Interviewer: The target is a PadR family transcriptional regulator from Actinomycetota.

Target sequence: MMHEHSETSTRCGGRRGALTEPLILAALQRTEAHGYDLRTAVTEMTGGATAVDAGGLYRTLRRLEEDGFVTSEWKEAESGPQRRDYCITPEGRELADDWAQHLRRRSELLSLVAGLLESGEPEASEAEDGR

Starting minibinder sequence: PPPPSPRARERLRRMKQLIELVDRLIAAARQGPSIAELMALRESFLADGSPSAELKADLREVL

The predicted pose of the binder on its target:
């Protein structure tokens, strides 16, 4: 048996969490401070088709804050524990713009590849004459 | 206000490098190569010594 399963990535369809960062940025762009459940906001933006878990969400937020794309502030709650509000920085807005540019280009590239697959079926028999 | 974090600048630079490499793949794809030729071009970017390991990982996710 071949032991090639060293990581938890899916076999096809793409990696889990690949869109977590741009979705967080998109949610934060909709308000300067996010004081409610950010996980719920991200889930709603995908129509419930999310693969984002809470751990992945908060690890991504931490990384964004460490890099300077997001700031956070502890808010005093009227009752219960403090909560953390997140705000996007100007650099974070630039990162979000770069993400949008990248995702549009990736969509275009994937469409071009799909077109190559759709048009490729007859040319295999033509190659025999090219000796 | 403080200057942008060096980490933010590096991340933004990497995103712009990724966008540029994908633009080159798009340009190649528009010229009508085989899928094998397009994948070979991507592999040449992955074999280049200058892109960071993080950029190469990002590029692998494109296709």
């Amino acid at each position: 048996m071949m032991h090639e399963h060293s990581e938890t990535s899916t076999r096809c369809g793409g990696r889990r969490g690949a869109l977590t960062e741009p979705l967080i940025l998109a949610a934060l762009q909709r308000t300067e401070a996010h004081g409610y459940d950010l996980r719920t906001a991200v889930t709603e933006m995908t129509g419930g088709a999310t693969a984002v878990d809470a751990g992945g969400l908060y690890r991504t937020l931490r990384r964004l804050e460490e890099d300077g794309f997001v700031t956070s502030e502890w808010k005093e709650a009227e009752s219960g524990p403090q909560r953390r509000d997140y705000c996007i920085t100007p650099e974070g807005r630039e990162l979000a713009d770069d993400w949008a540019q990248h995702l549009r280009r990736r969509s275009e590239l994937l469409s071009l590849v799909a077109g190559l697959l759709e048009s490729g079926e007859p040319e295999a028999s033509e190659a025999e004459d090219g000796r | 206000p403080p200057p942008p974090s060096p980490r933010a600048r590096e991340r933004l630079r990497r995103m712009k490098q990724l966008i540029e490499l994908v633009d080159r793949l798009i340009a190649a794809a528009r010229q009508g190569p085989s899928i094998a030729e397009l994948m070979a071009l991507r592999e040449s970017f992955l074999a280049d010594g200058s892109p960071s390991a993080e950029l190469k990982a990002d590029l692998r996710e494109v296709l």

Designer: Every structure and outcome here is a computed prediction, plausible but untested by experiment.

Interviewer: What happens with alanine in place of Ile35 and phenylalanine in place of Leu38, both in the binder's second helix?

Designer: Predicted affinity rises, and this variant becomes the current lead. Ala35 gives up isoleucine's contacts with the target's Leu116 and Leu117. But where Leu38 only grazed the target's Val113, Phe38 lies against Leu109, Val113 and Leu116. The larger ring probably covers this hydrophobic patch better, though neither substitution is tested alone.

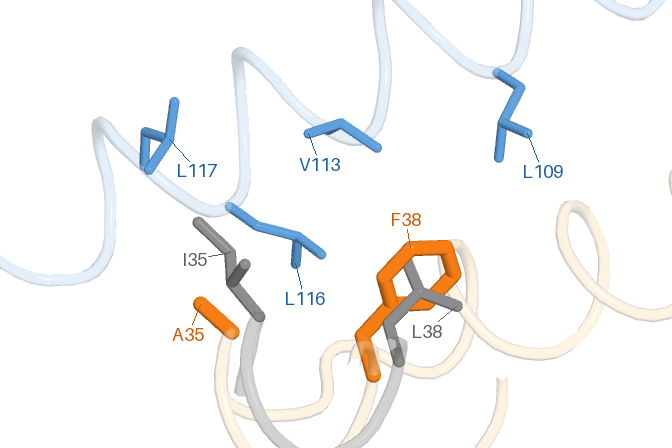
Phenylalanine in place of Leu38 and alanine in place of Ile35 near Leu109, Val113, Leu116 and Leu117, with old side chains gray, new ones orange and target residues blue. The close-ups each come from a single predicted structure, whose polar contacts are dashed; a bond that most other predictions lack is treated as absent in the text.

Interviewer: And tyrosine in place of Met15, in the first helix, with tryptophan in place of Val62, in the third?

Designer: The modelled interface deteriorates sharply, leaving no reliable binding arrangement. In the lead, Met15 fits against the target's Asp98, Trp99 and His102, while Val62's backbone hydrogen-bonds to the target's Arg106. A rigid ring may not fit where flexible methionine does, but the bulky tryptophan could also be responsible.

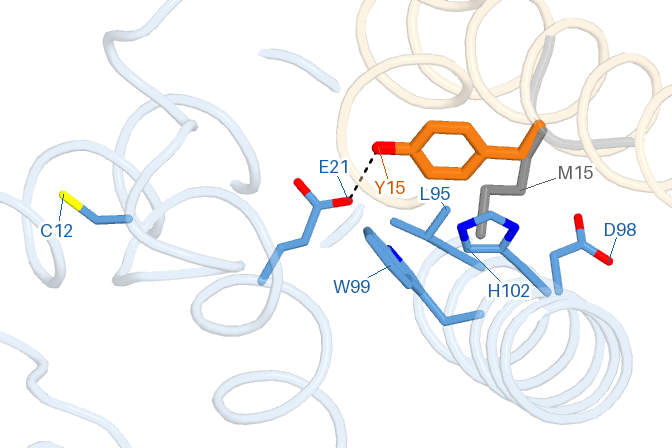
Tyrosine in place of Met15, with the target's Asp98, Trp99 and His102.

Interviewer: What about alanine in place of Pro4 and glutamine in place of Leu63, at opposite ends of the binder?

Designer: That brings a large predicted loss. Ala4 still touches the target's Glu91, but Gln63 abandons leucine's contacts with Leu109 and Val113. The binder's Leu25, Ala29 and Pro33 lose their hydrophobic partners too, suggesting that the terminal leucine helps seat this whole region.

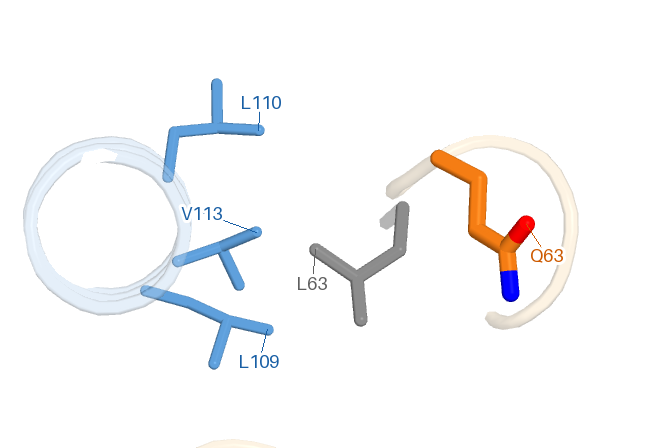
Glutamine in place of Leu63, with the target's Leu109, Leu110 and Val113.

Interviewer: How does the binder fare with aspartate in place of Ile19, in the first helix, and tyrosine in place of Arg42, in the second?

Designer: The pair is expected to enhance affinity, and both carry forward into the current lead. Ile19 rested against the target's Asp98, His102 and Arg105. Asp19 hydrogen-bonds to His102 and forms a salt bridge with Arg105, chemistry that suits those polar neighbours. Neither residue at position 42 makes lasting target contact, but an indirect contribution remains possible.

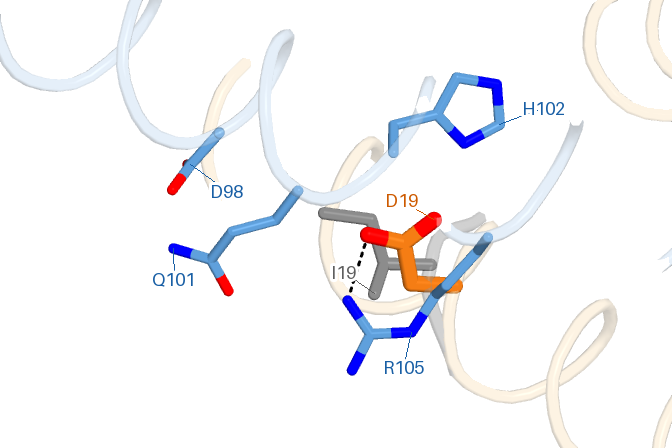
Aspartate in place of Ile19, with the target's Asp98, His102 and Arg105.

Interviewer: Within the first helix, what about phenylalanine in place of Leu12 and lysine in place of Val22?

Designer: Predicted affinity falls steeply, and the model cannot place the binder with confidence. Leu12 ordinarily nestles against the target's Phe69, Glu94 and Leu95, and Val22 against Arg105. Lysine would put a positive charge beside that arginine, so repulsion is a plausible cause, although phenylalanine's effect cannot be separated.

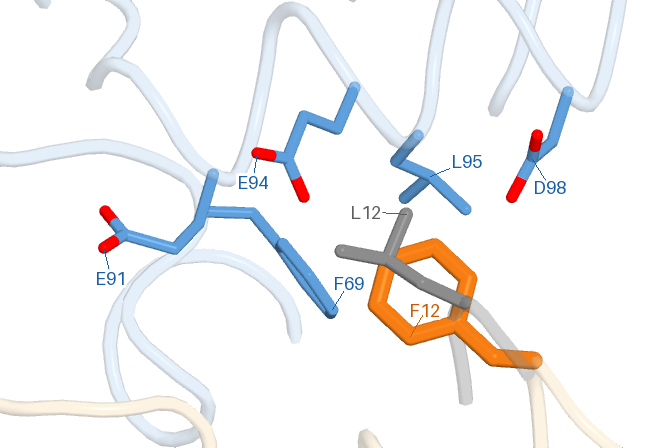
Phenylalanine in place of Leu12, with the target's Phe69, Glu94 and Leu95.

Interviewer: And lysine in place of Glu61 with tyrosine in place of Leu63, at the binder's C-terminal end?

Designer: This is a severe predicted loss, with no dependable complex. Glu61 only brushes the target's Arg11, Ala18 and Arg106, while Leu63 touches Leu109. Lysine may be repelled by the arginines, and tyrosine may be too large for leucine's niche.

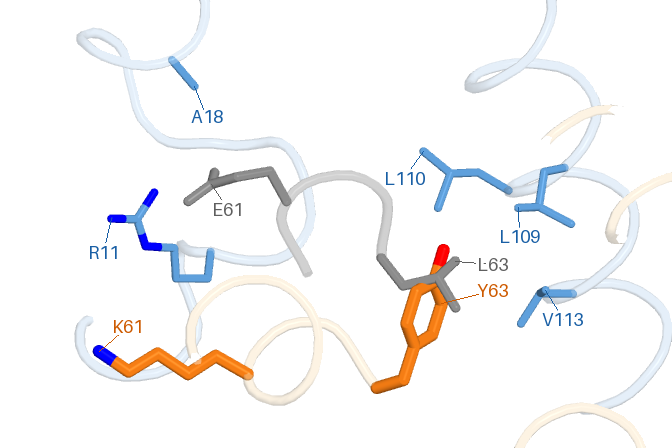
Lysine in place of Glu61 and tyrosine in place of Leu63, overlaid on the lead's pose near the target's Arg11, Ala18 and Leu109.

Interviewer: What follows from lysine in place of Ala8 and tyrosine in place of Leu18, in the first helix?

Designer: They are expected to reduce affinity greatly, and the binder's position becomes uncertain. Ala8 sits against the target's Phe69 and Glu91, and Leu18 against His102. Both replacements are larger, so either could hold the helix away from the target.

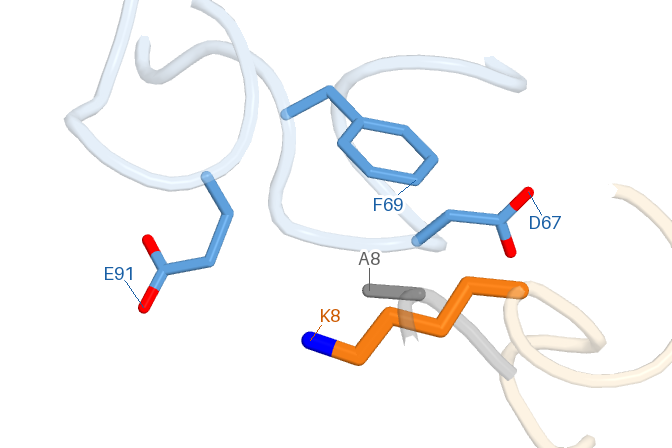
Lysine in place of Ala8, with the target's Asp67, Phe69 and Glu91.

Interviewer: Suppose we have isoleucine in place of Asp23, in the first helix, and glutamate in place of Pro33, in the following loop?

Designer: Predicted affinity falls. Ile23 still touches the target's Arg105 but cannot form aspartate's salt bridge. Glu33 scarcely reaches the target's Leu116, which proline rested on, and the binder's Asp19 loses hold of His102. Both substitutions appear to weaken a chemical match.

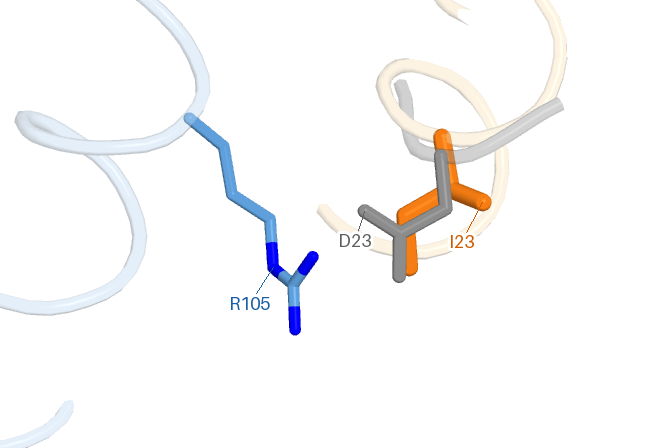
Isoleucine in place of Asp23, with the target's Arg105.

Interviewer: What about isoleucine in place of Asp19, restoring the original, with glycine in place of Glu61?

Designer: Predicted affinity is about level, so the lead keeps Asp19. Ile19 trades the hydrogen bond and salt bridge for packing against the target's Asp98, His102 and Arg105, while Gly61's backbone hydrogen-bonds to Arg106. These may compensate, but the result cautions against crediting aspartate alone for the earlier gain.

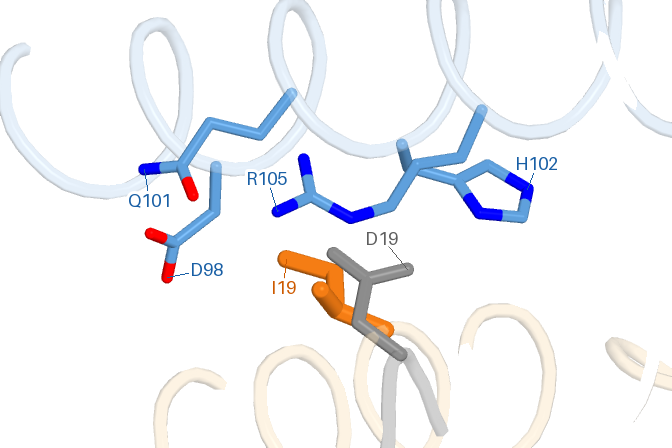
Isoleucine in place of Asp19, with the target's Asp98, His102 and Arg105.

Interviewer: And leucine in place of Asp23 with valine in place of Ile26, a helical turn apart?

Designer: The modelled interface deteriorates. Leu23 touches the target's Arg105 without a salt bridge. The shorter Val26 keeps Glu108 and Leu109 but no longer reaches Arg105 or Leu112. Both variants lacking Asp23 also lose Asp19's bond to the target's His102, hinting that the acid helps position this stretch.

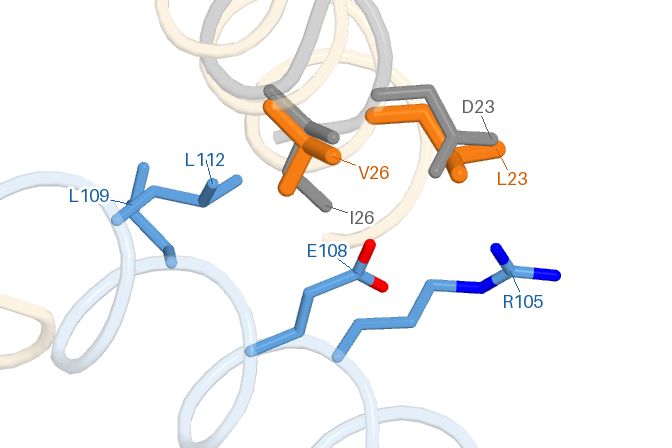
Valine in place of Ile26 and leucine in place of Asp23, with the target's Arg105, Glu108, Leu109 and Leu112.

Interviewer: How about alanine in place of Asp19 and leucine in place of Arg30, also in the first helix?

Designer: Predicted affinity hardly moves, and the lead stands. Ala19 makes only glancing contact with the target's Arg105. Leu30 retains contact with Leu112 but forfeits the salt bridge to Glu108. Those polar links seem dispensable, perhaps offset as the binder's Arg11 and Met15 settle against the target's Leu95.

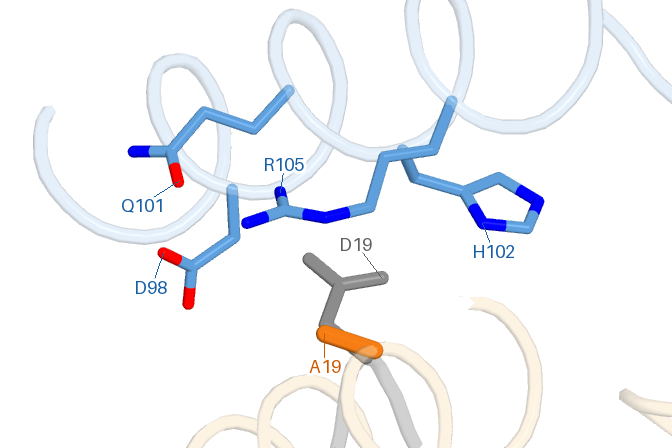
Alanine in place of Asp19, with the target's His102 and Arg105.

Interviewer: What does proline in place of Ser5, in the opening loop, do alongside glycine in place of Glu61?

Designer: The modelled interface is essentially unchanged, so neither is kept. Ser5 just skimmed the target's Asp67, and Pro5 makes no lasting contact. Gly61 keeps only a faint contact with Arg106. Both original side chains are peripheral, so there is probably little to lose.

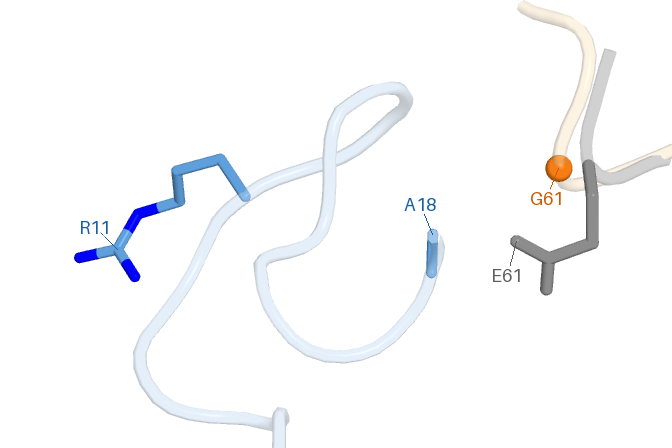
Glycine in place of Glu61, with the target's Arg11 and Ala18.

Interviewer: And isoleucine in place of Arg9 with tyrosine in place of Leu25, both in the first helix?

Designer: Predicted affinity drops heavily, with no convincing placement of the binder. Arg9 has no regular target partner, whereas Leu25 meets the target's Leu109. Crowding by tyrosine is the more direct explanation, though losing the arginine could affect the helix itself.

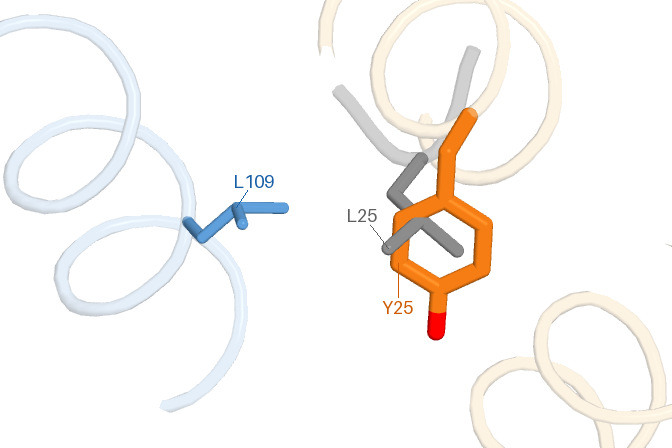
Tyrosine in place of Leu25, with the target's Leu109.

Interviewer: What about isoleucine in place of Leu18 and leucine in place of Ile26?

Designer: The predicted loss is large, and no well-defined complex emerges. Leu18 contacts the target's His102, and Ile26 spans Arg105, Glu108, Leu109 and Leu112. These substitutions preserve size and hydrophobicity while moving a branch point. Exact shape may matter, but the contacts don't explain so great an effect.

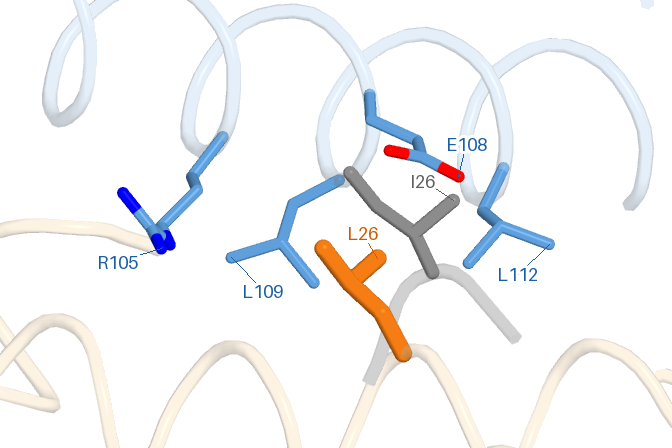
Leucine in place of Ile26, with the target's Arg105, Glu108, Leu109 and Leu112.

Interviewer: How do tyrosine in place of Pro33 and valine in place of Leu63 fare?

Designer: They are expected to reduce affinity. Tyr33 makes little of proline's contact with the target's Leu116, and Val63 falls short of Leu109. The binder's Val22, Leu25 and Phe38 also shed contacts. Being hydrophobic is apparently insufficient at position 63 without the right reach, though tyrosine may share responsibility.

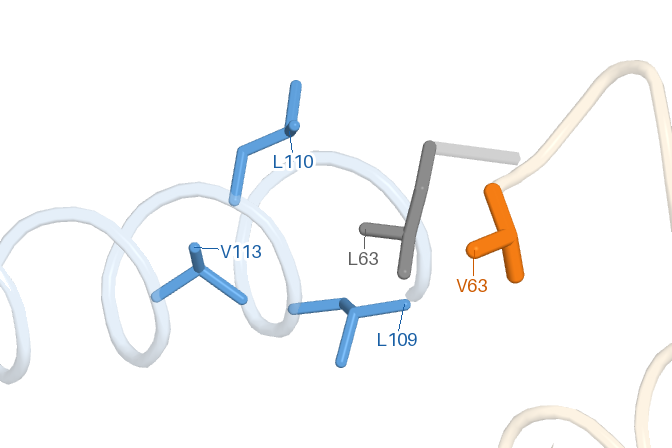
Valine in place of Leu63, with the target's Leu109, Leu110 and Val113.

Interviewer: And glutamate in place of Leu25 with aspartate in place of Ala35?

Designer: The modelled interface deteriorates badly, leaving the binding mode unresolved. Leu25 lies against the target's Leu109, and Ala35 lightly touches Leu117. Both substitutions put acids beside leucines, which offer nothing to repay the cost of stripping water from a charge.

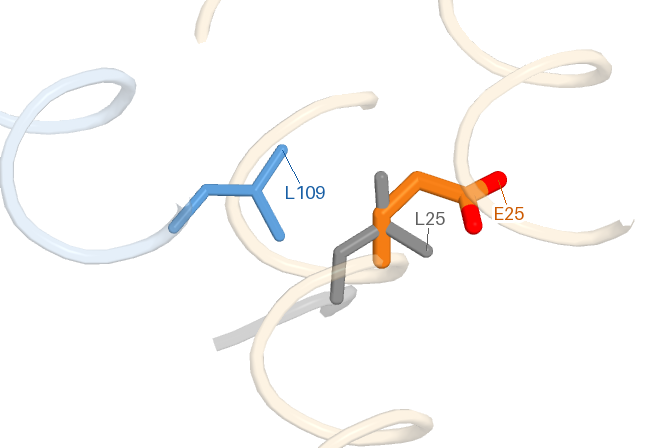
Glutamate in place of Leu25, with the target's Leu109.

Interviewer: What happens with tyrosine in place of Leu12 and lysine in place of Arg30?

Designer: There is no appreciable predicted change, and the lead stays. Tyr12 keeps leucine's contacts with the target's Phe69, Glu94 and Leu95, adding a hydrogen bond to Glu91's backbone. Lys30 preserves the salt bridge to Glu108 and the contact with Leu112. Since a ring fits at position 12, Lys22 looks the likelier cause of the earlier loss with Phe12.

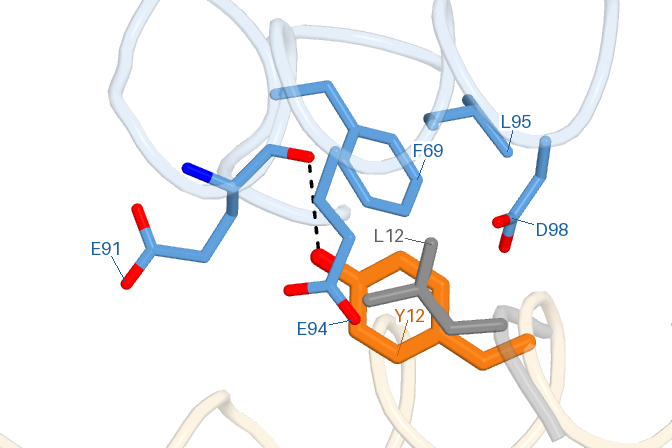
Tyrosine in place of Leu12, with the target's Phe69, Glu91, Glu94 and Leu95.

Interviewer: What about isoleucine in place of Ala29, late in the first helix, and aspartate in place of Leu63?

Designer: Predicted affinity falls sharply, and no trustworthy arrangement remains. Ala29 sits against the target's Leu112, where isoleucine may lack room. Aspartate meanwhile replaces Leu63's hydrophobic contact with a charge near the target's Leu109. Either could disrupt this patch.

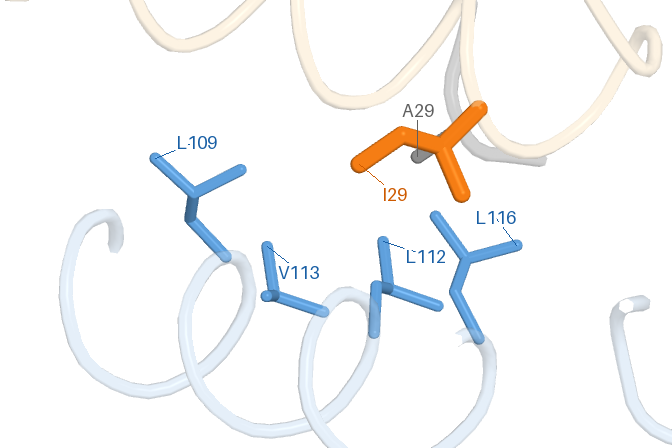
Isoleucine in place of Ala29, with the target's Leu109, Leu112, Val113 and Leu116.

Interviewer: And lysine in place of Met15 with arginine in place of Ile26?

Designer: Expect a major reduction in affinity, with the binder's placement again in doubt. Met15 adjoins the target's Trp99, and Ile26 adjoins Leu109 and Leu112. The target's Asp98 and Glu108 are nearby, but any attraction probably cannot make up for burying charges, and Arg26 would also approach the target's Arg105.

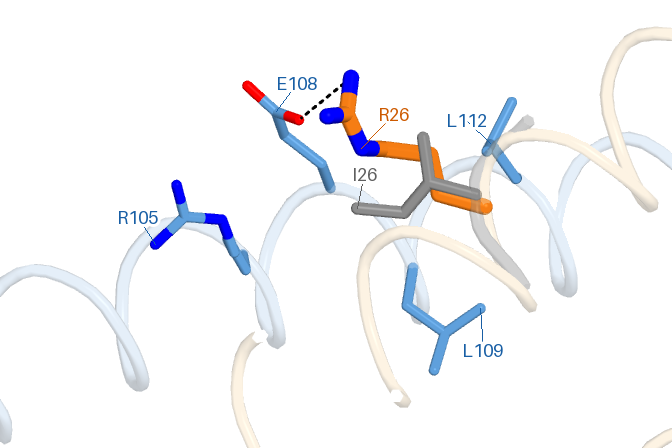
Arginine in place of Ile26, with the target's Arg105, Glu108, Leu109 and Leu112.

Interviewer: Which design comes out best overall?

Designer: The current lead, carrying Asp19, Ala35, Phe38 and Tyr42. It has higher predicted affinity than the start and a confidently modelled interface.

Its sequence: PPPPSPRARERLRRMKQLDELVDRLIAAARQGPSAAEFMALYESFLADGSPSAELKADLREVL

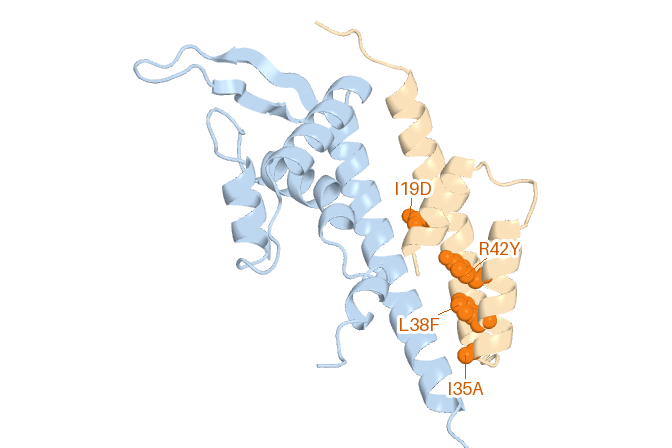
The whole final complex, with the target pale blue, the binder pale orange and side chains that differ from the start as orange spheres.

Interviewer: What does this target want from a binder?

Designer: The predictions favor a helix lying along the target's surface from Phe69 and Leu95 to Leu112, with closely fitted nonpolar side chains. That means small alanines at binder positions 8 and 29, leucine or tyrosine at 12, flexible Met15, and Leu18, Val22, Leu25 and Ile26. Pro33, Phe38 and Leu63 complete the cover over the target's Leu109, Val113 and Leu116. An acid at binder position 23 is favored for pairing with the target's Arg105, while positions 5, 19, 30 and 61 tolerate some variety.

Because the substitutions come in pairs, individual preferences remain inferences. Still, the predictions argue against charges in the hydrophobic contacts, positive side chains beside the target's arginines, extra bulk at snug positions, and shortening or reshaping the binder's Ile26 and Leu63.